# Fitting a minibinder to a J domain-containing protein

The binder covers a largely helical surface of its target, a J domain-containing protein. One helix presents a basic patch, a proline-containing loop follows, and the next helix displays phenylalanine, isoleucine and several alanines among charged neighbours.

Target sequence: MMERLETWKLALERLRSAPSPDWAEAGRLVAEIARMSSDVTLRQAAEQALPVLRQAVDNDDHVVTLAAQRRLGVVLEVVHDLTAPRFGRRNAAPKKLSSEDRARKMLGLPLAVQLTCEDINQAYRRAAKGLHPDQGGSAEAFIDLAAARDILIHPGAHKDA

Starting binder sequence: SIEGLTRAERRRIMLAGARLARRLLSEVDDDDEAFDALDEALEAYLRDPERGTEILAERMGISRATAATILMGRAIIRDEDR

Structure prediction before any mutation:
Amino acid sequence: MMERLETWKLALERLRSAPSPDWAEAGRLVAEIARMSSDVTLRQAAEQALPVLRQAVDNDDHVVTLAAQRRLGVVLEVVHDLTAPRFGRRNAAPKKLSSEDRARKMLGLPLAVQLTCEDINQAYRRAAKGLHPDQGGSAEAFIDLAAARDILIHPGAHKDA
Amino acid sequence: SIEGLTRAERRRIMLAGARLARRLLSEVDDDDEAFDALDEALEAYLRDPERGTEILAERMGISRATAATILMGRAIIRDEDR
């Protein structure tokens, strides 16, 4: 178990650190994790990542590849929790992301950094240009990008309470 | 204006506008000009729909009907984020 988890961790770290991850390899690795992991949280994270990773194999668009990097990162975080040398702290639930955090990830923006409007607009424009017109649900992805930009540009319009 | 639209009509216009905007962006030589025009036209549209429509149509060389559909779709997106 620990040897398999450590092997998965090293492979995920290598894939995540690559400037152009091999998404077919990432998909095969995450499918193995979904099939073989005994941990419910890790299986669920892997199963949720698979469709996104498979989409990135066929599409090098920034929105698609960022979503794939994001999902790979979630799988790696769960593996890190399982392999960490910590006493009695293995069952912490993942935090629900705020609408701002989801919008940042949609646009490929870091979560813990102050952003300018120019940073947000450049990320939005790059992502929107990457939506190929002959990709199926691309109109819906374009709507989602525009909404993500609006959330980050106009944060006061979304009262989080 | 968008306030009298049903949920289905708002969705239909958002999708139509998104398809037209993606087509516009894929066909222009100067992507930055297209995004600048969309940004300026949307802000004007939210204050005066005819003015925003004119700005986008003139700057991008598209019909006023196409410009209006793009901008109405973007205005609906902006409205639903509130």
């Amino acid at each position: 178990m620990m040897e398999r988890l450590e092997t998965w961790k090293l492979a995920l770290e290598r894939l995540r650190s690559a400037p152009s991850p091999d998404w077919a390899e990432a998909g095969r690795l995450v499918a193995e994790i979904a099939r073989m992991s005994s941990d419910v949280t890790l299986r669920q994270a892997a199963e949720q990542a698979l469709p996104v990773l498979r989409q990135a194999v066929d599409n090098d668009d920034h929105v698609v590849t960022l979503a794939a990097q994001r999902r790979l990162g979630v799988v790696l975080e769960v593996v890190h929790d399982l392999t960490a040398p910590r006493f009695g702290r293995r069952n912490a639930a993942p935090k629900k992301l705020s609408s701002e955090d989801r919008a940042r990830k949609m646009l490929g923006l870091p979560l813990a950094v102050q952003l300018t409007c120019e940073d947000i607009n450049q990320a939005y424009r790059r992502a929107a240009k990457g939506l190929h017109p002959d990709q199926g649900g691309s109109a819906e992805a374009f709507i989602d990008l525009a909404a993500a930009r609006d959330i980050l540009i106009h944060p006061g319009a979304h009262k989080d309470a | 204006s968008i306030e009298g639209l049903t949920r289905a009509e708002r969705r239909r216009i958002m999708l139509a506008g998104a398809r037209l905007a993606r087509r516009l962006l894929s066909e222009v030589d100067d992507d930055d000009e297209a995004f600048d025009a969309l940004d300026e036209a949307l802000e004007a549209y939210l204050r005066d729909p005819e003015r925003g429509t004119e700005i986008l149509a003139e700057r991008m060389g598209i019909s006023r009907a196409t410009a209006a559909t793009i901008l109405m779709g973007r205005a609906i997106i902006r409205d639903e984020d509130r």

All structures and changes in binding described here are computed, not measured. Each step makes one or more substitutions in the incumbent, the best design so far, and is compared with it. Positions 1 to 82 refer to the binder, and all higher numbers to the target.

## Helix 2 and the basic patch

Q: In step 1, is F to Y at position 35 deleterious to binding?

A: Yes, it is predicted to be highly deleterious. F35, on binder helix 2, lies against target Y124, R125, A128 and K129. Tyrosine adds only a hydroxyl, yet the variant cannot be placed reliably on the target. The site may lack room or a partner for that polar group.

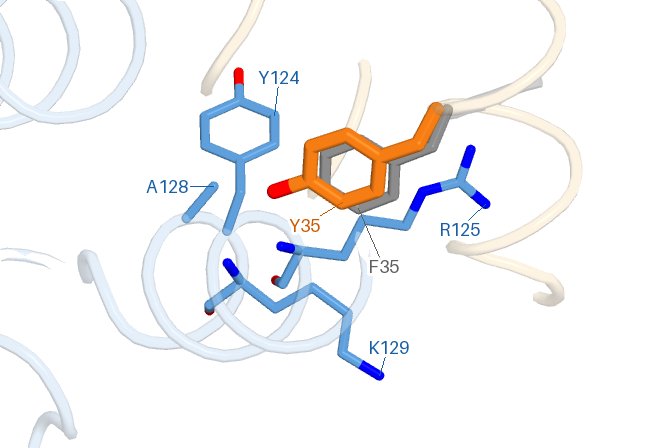
F to Y at position 35, overlaid on the incumbent's pose, with the old side chain gray, the new one orange and target Y124, R125, A128 and K129 blue. In every panel, a dashed line is a polar contact in that particular model; a bond that most other predictions lack is treated as absent in the text.

Q: Does step 2, F to E at position 35, represent an improvement in binding?

A: No, the prediction is a large regression, with no dependable bound structure. Glutamate might seem suited to R125 and K129, but their long hydrocarbon stems, together with Y124 and A128, probably form a seat for a nonpolar ring.

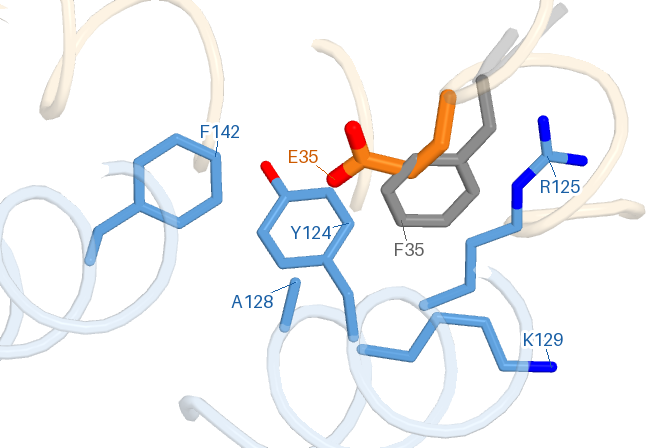
F to E at position 35, overlaid on the incumbent's pose near target Y124, R125, A128 and K129.

Q: Judge step 3, F to L at position 35 with R to Y at position 78: does binding drop?

A: Yes, predicted binding drops steeply. Leucine is nonpolar but lacks the flat ring of F35, and tyrosine cannot keep the salt bridge from R78, on helix 4, to target D150. No trustworthy complex emerges, and either loss could be responsible.

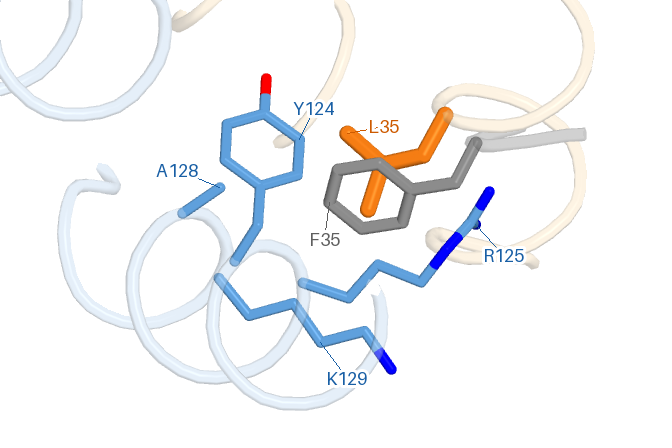
F to L at position 35, with target Y124, R125, A128 and K129.

Q: Does step 4, F to Q at position 35, make this a better binder?

A: No, it is predicted to make a much worse one, whose position on the target is uncertain. Glutamine is uncharged, so charge alone seems not to explain step 2. The patch around A128 appears to prefer the shape and nonpolar character of phenylalanine.

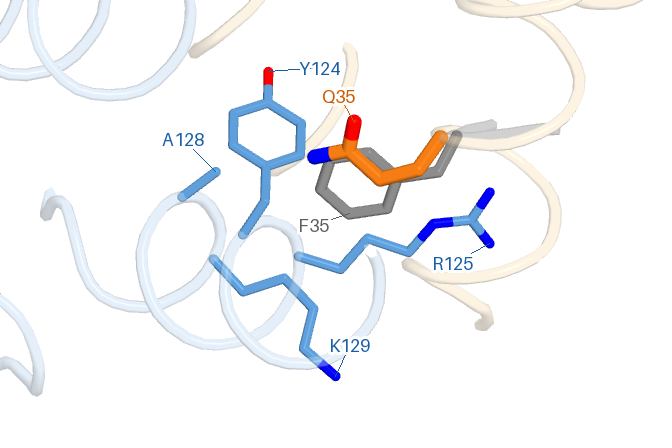
F to Q at position 35, overlaid on the incumbent's pose beside target Y124, R125, A128 and K129.

## Helix 1 and target F142

Q: What does step 5, R to A at position 22 with L to K at position 25, do to binding?

A: It severely impairs predicted binding, so the starting design remains the incumbent. R22 hydrogen-bonds to the backbone of target H132 and P133 and rests against P133, S138 and F142, while L25 also meets F142. The variant finds no convincing placement, plausibly because alanine leaves a gap or lysine brings charge beside the ring.

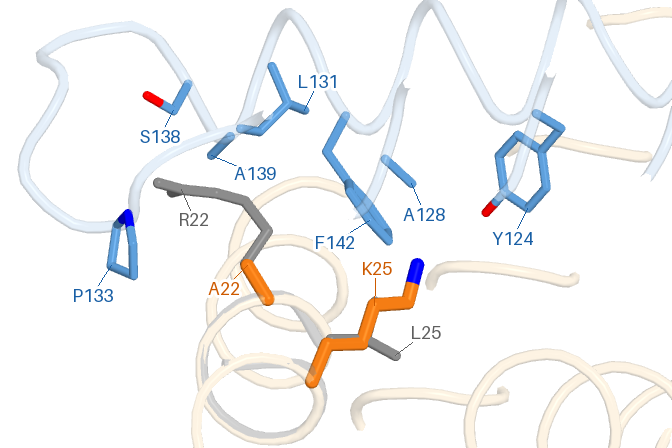
R to A at position 22 and L to K at position 25, overlaid on the incumbent's pose near target A128, P133, S138 and F142.

Q: Should step 6, A to F at position 21, be considered a downgrade from the incumbent?

A: No, it is a large predicted upgrade and becomes the incumbent. Both side chains contact target F142, but phenylalanine offers much more nonpolar surface, which probably explains the gain. It comes even though binder A18 stops packing against I143, and L25 against F142.

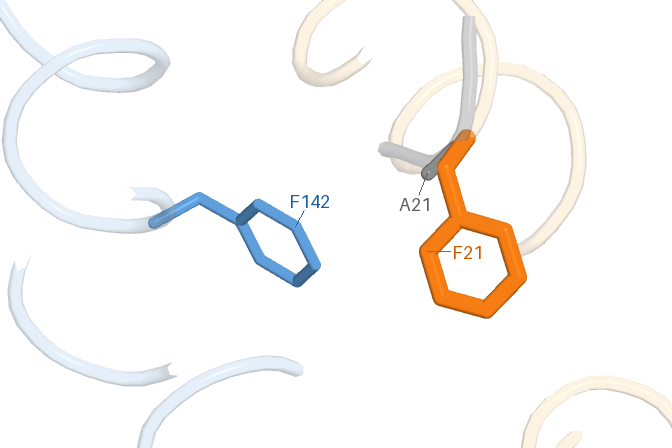
A to F at position 21, with target F142.

## The acidic face of helix 2

Q: Is step 7, F to Y at position 35 with D to Y at position 39, deleterious to binding?

A: Yes, strongly so in the prediction. D39 forms salt bridges with target R125 and R149, which tyrosine cannot do, and the variant has no clear binding mode. Since Y35 fares badly alone, this says little about Y39.

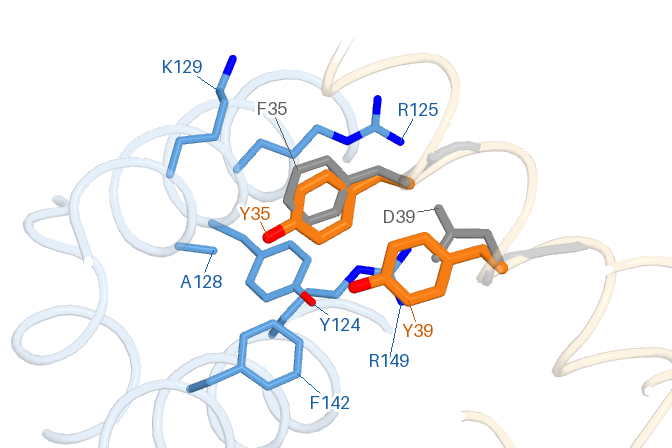
F to Y at position 35 and D to Y at position 39, overlaid on the incumbent's pose near target Y124, R125, K129 and R149.

Q: Step 8 combines D to N at position 31, D to L at position 32, F to M at position 35 and D to T at position 36. Is it an improvement?

A: No, it is a major computed regression. The substitutions remove salt bridges from D31 to target K129 and from D32 and D36 to R125, along with the F35 ring. The resulting complex is uncertain, and these losses cannot be separated.

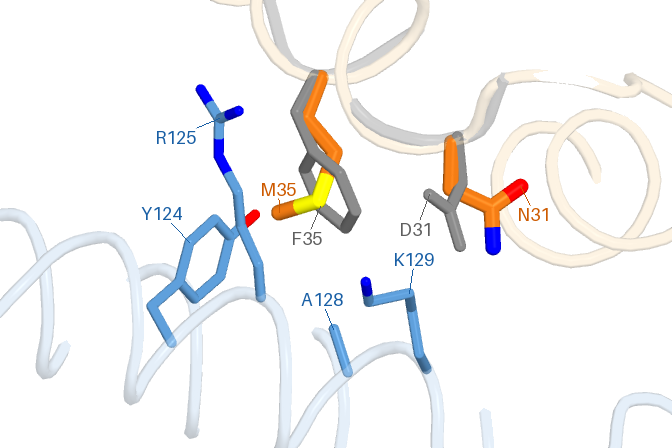
F to M at position 35 and D to N at position 31, overlaid on the incumbent's pose beside target Y124, R125, A128 and K129.

Q: Judge step 9, with S to I at position 26, F to D at position 35, D to Q at position 36 and I to Y at position 77: does binding drop?

A: Yes, modelled binding falls sharply, leaving no reliable structure. S26 only grazes target P133, but the F35 packing and the D36 bridge to R125 are more substantial things to lose. Tyrosine may also be too bulky where I77 meets I143, A146 and A147.

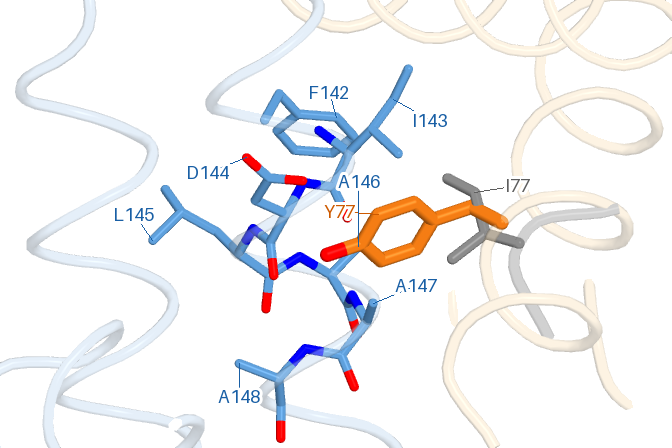
I to Y at position 77, overlaid on the incumbent's pose near target I143, A146 and A147.

## The binder's C terminus and the helical faces

Q: Does step 10, R to Q at position 82, make this a better binder?

A: No, predicted binding is about the same, and the step 6 design stays the incumbent. The terminal arginine brushes target A157, while glutamine brushes H154 and K159. Such glancing contacts suggest that this position contributes little.

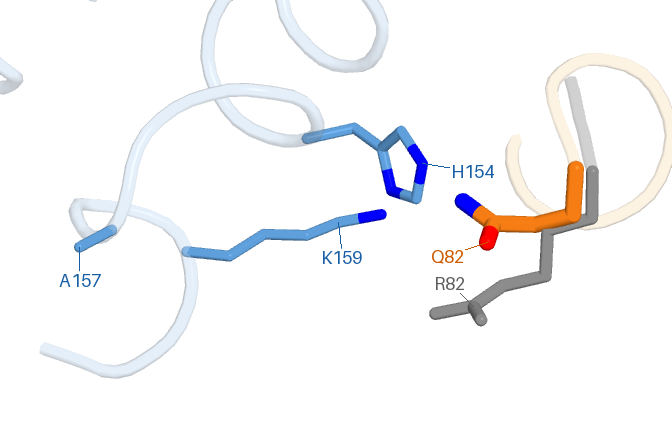
R to Q at position 82, with target H154, A157 and K159.

Q: Step 11 makes F to V at position 21, R to T at position 22, D to E at position 31 and F to D at position 35. What does this do to binding?

A: It greatly impairs computed binding. E31 keeps the charge that pairs with target K129, but shorter side chains replace F21 against F142 and R22 along the loop from L131 to P133, and the F35 ring is gone. No credible complex results, perhaps because so much packing disappears together.

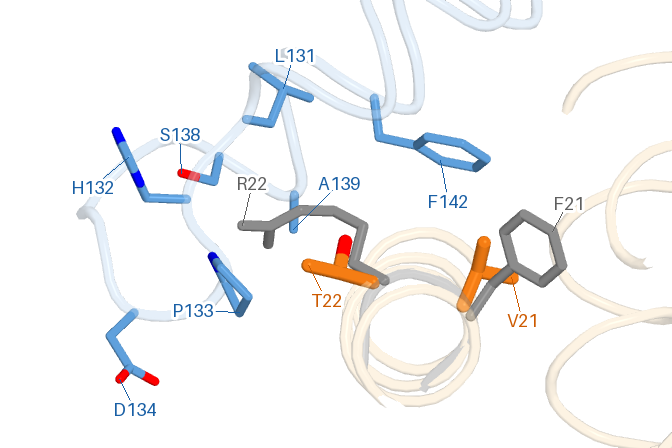
R to T at position 22 and F to V at position 21, overlaid on the incumbent's pose near target H132, P133, S138 and F142.

Q: Should step 12 count as a downgrade, with R to F at position 11, F to R at position 21, R to G at position 22 and D to H at position 39?

A: Yes, a severe predicted downgrade, with no settled placement. R11 hardly reaches target E140, whereas F21 and R22 cover F142, and D39 pairs with R125 and R149. A charge at position 21 and a helix-loosening glycine at 22 are plausible causes, though neither is tested alone.

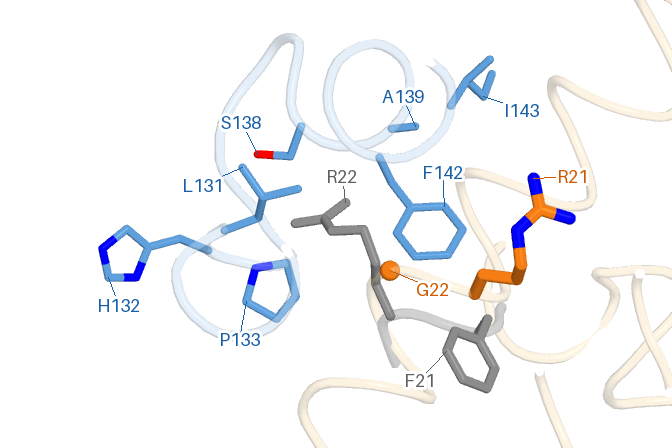
R to G at position 22 and F to R at position 21, overlaid on the incumbent's pose near target P133, S138, F142 and I143.

Q: Is step 13, D to W at position 39 with D to N at position 81, deleterious to binding?

A: Yes, it is predicted to be very deleterious. D81 lies against target A147, near the like-charged D150, and has a backbone hydrogen bond with H158. Asparagine is a modest change there, whereas tryptophan gives up the bridges to R125 and R149 and may crowd them. Without a dependable structure, the cause stays open.

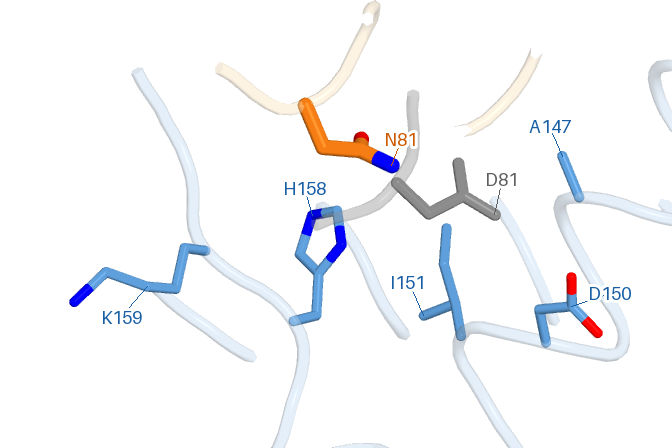
D to N at position 81, overlaid on the incumbent's pose beside target A147, D150, I151 and H158.

Q: Does step 14 improve binding, with R to K at position 11, A to I at position 18, F to Y at position 35 and R to E at position 82?

A: No, it is a large modelled regression, and the bound arrangement is unresolved. R11 and R82 make only marginal contact, while A18 sits against target A139 and F142, where isoleucine might not fit. Given step 1, Y35 could account for the result by itself.

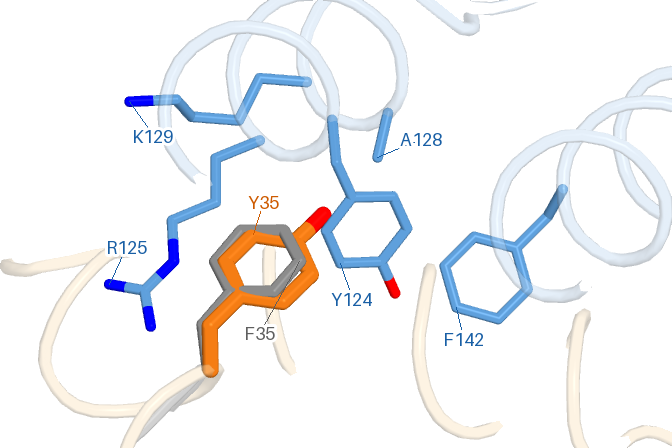
F to Y at position 35, overlaid on the incumbent's pose near target Y124, R125, A128, K129 and F142.

## Helix 4 and its neighbours

Q: Judge step 15, R to M at position 19 with I to R at position 77: does binding drop?

A: Yes, it is expected to drop a long way. R19 only skims target A139, but I77 rests on I143, A146 and A147. A long, charged arginine on that nonpolar patch is the likelier problem, although the variant's structure is too uncertain to confirm this.

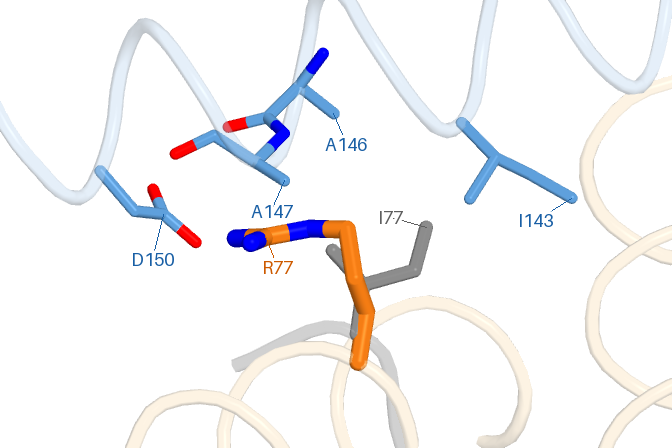
I to R at position 77, overlaid on the incumbent's pose beside target I143, A146, A147 and D150.

Q: Does step 16, R to I at position 22 with I to V at position 77, make this a better binder?

A: Yes, it is predicted to, and it becomes the incumbent. I22 gives up arginine's hydrogen bonds but still lies against target L131, H132, P133, S138 and F142, which suggests that filling this space is what matters. V77 keeps A146 and A147 while losing I143. Elsewhere, binder R23 gains packing against P133, and D32 a salt bridge with K129. Neither substitution can be credited alone.

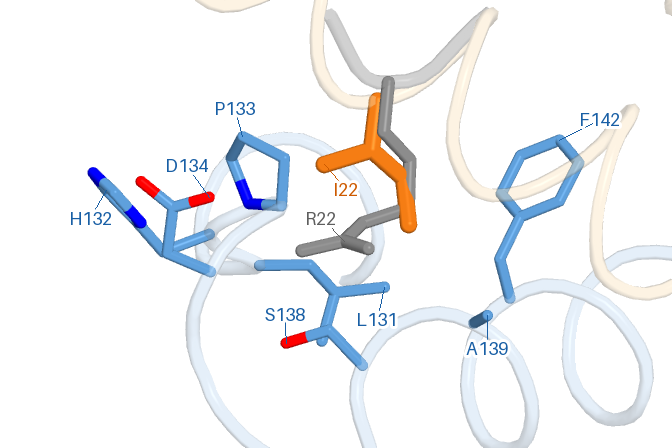
R to I at position 22, with target L131, H132, P133, S138 and F142.

Q: Step 17 makes L to N at position 15, D to Y at position 39, R to I at position 74 and D to I at position 81. What does this do to binding?

A: It leaves predicted binding essentially unchanged, so the incumbent stays. N15 keeps target A139 but loses E140 and I143. Y39 trades salt bridges for packing against Y124 and R149 and a hydrogen bond to Y124. I74 loses the bridge to D150 and most contact with A146, but removes a like charge near R149. I81 removes one near D150 and spreads across A147, D150, I151 and H158. Gains and losses may cancel.

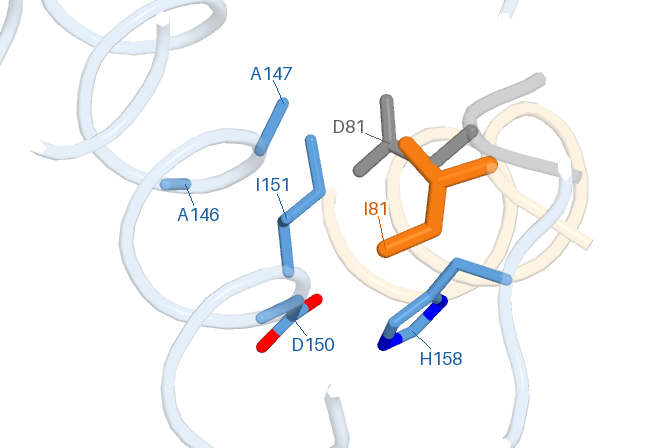
D to I at position 81, with target A147, D150, I151 and H158.

Q: Should step 18 be considered a downgrade, with L to Y at position 25, D to P at position 31, D to T at position 81 and R to Q at position 82?

A: No, it is a predicted upgrade and becomes the incumbent. Where L25 scarcely reaches target A128, Y25 hydrogen-bonds to its backbone and lies against both A128 and F142. T81 keeps A147, sheds the negative charge near D150 and adds packing against D150 and I151. P31 retains only light contact with K129, and Q82 remains peripheral. Y25 and T81 are the likeliest contributors, but neither is isolated.

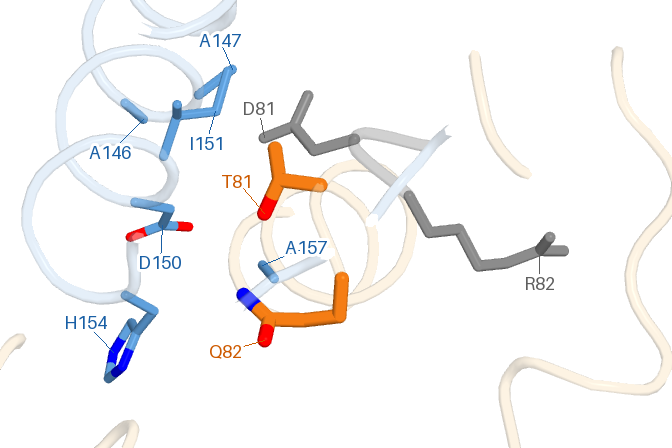
D to T at position 81 and R to Q at position 82, with target A147, D150, I151, H154 and A157.

## The whole interface

The step 18 design is the best of the series and is predicted to bind far better than the start. It carries F21 from step 6, I22 and V77 from step 16, and Y25, P31, T81 and Q82 from step 18.

Final binder sequence: SIEGLTRAERRRIMLAGARLFIRLYSEVDDPDEAFDALDEALEAYLRDPERGTEILAERMGISRATAATILMGRAIVRDETQ

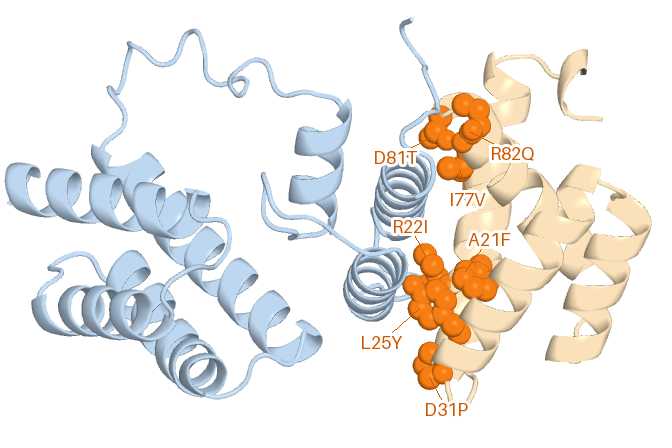
The final complex, with the target pale blue, the binder pale orange and the side chains that differ from the start as orange spheres.

The predictions most clearly favor phenylalanine at two binder positions: 35, against the target patch of Y124, R125, A128 and K129, and 21, against F142. Both preferences rest on single substitutions. Grouped substitutions support, less directly, a side chain such as isoleucine at 22 to fill the space beside the loop, tyrosine at 25 to reach the A128 backbone, a compact nonpolar residue at 77 and an uncharged one at 81.

Around this core, the favored design sets M14, L15 and A18 against the target helix near A139 and I143. Its acids at 32, 36 and 39 face the basic group of R125, K129 and R149, and its arginines at 74 and 78 pair with D150. Positions 15, 39 and 74 tolerate change in at least one combination, and 82 appears to matter little.

The predictions argue most strongly against replacing F35, even with tyrosine. More tentatively, they disfavor very small residues at 22, positive charge at 21 or 25, tryptophan at 39, and bulky or charged side chains at 77.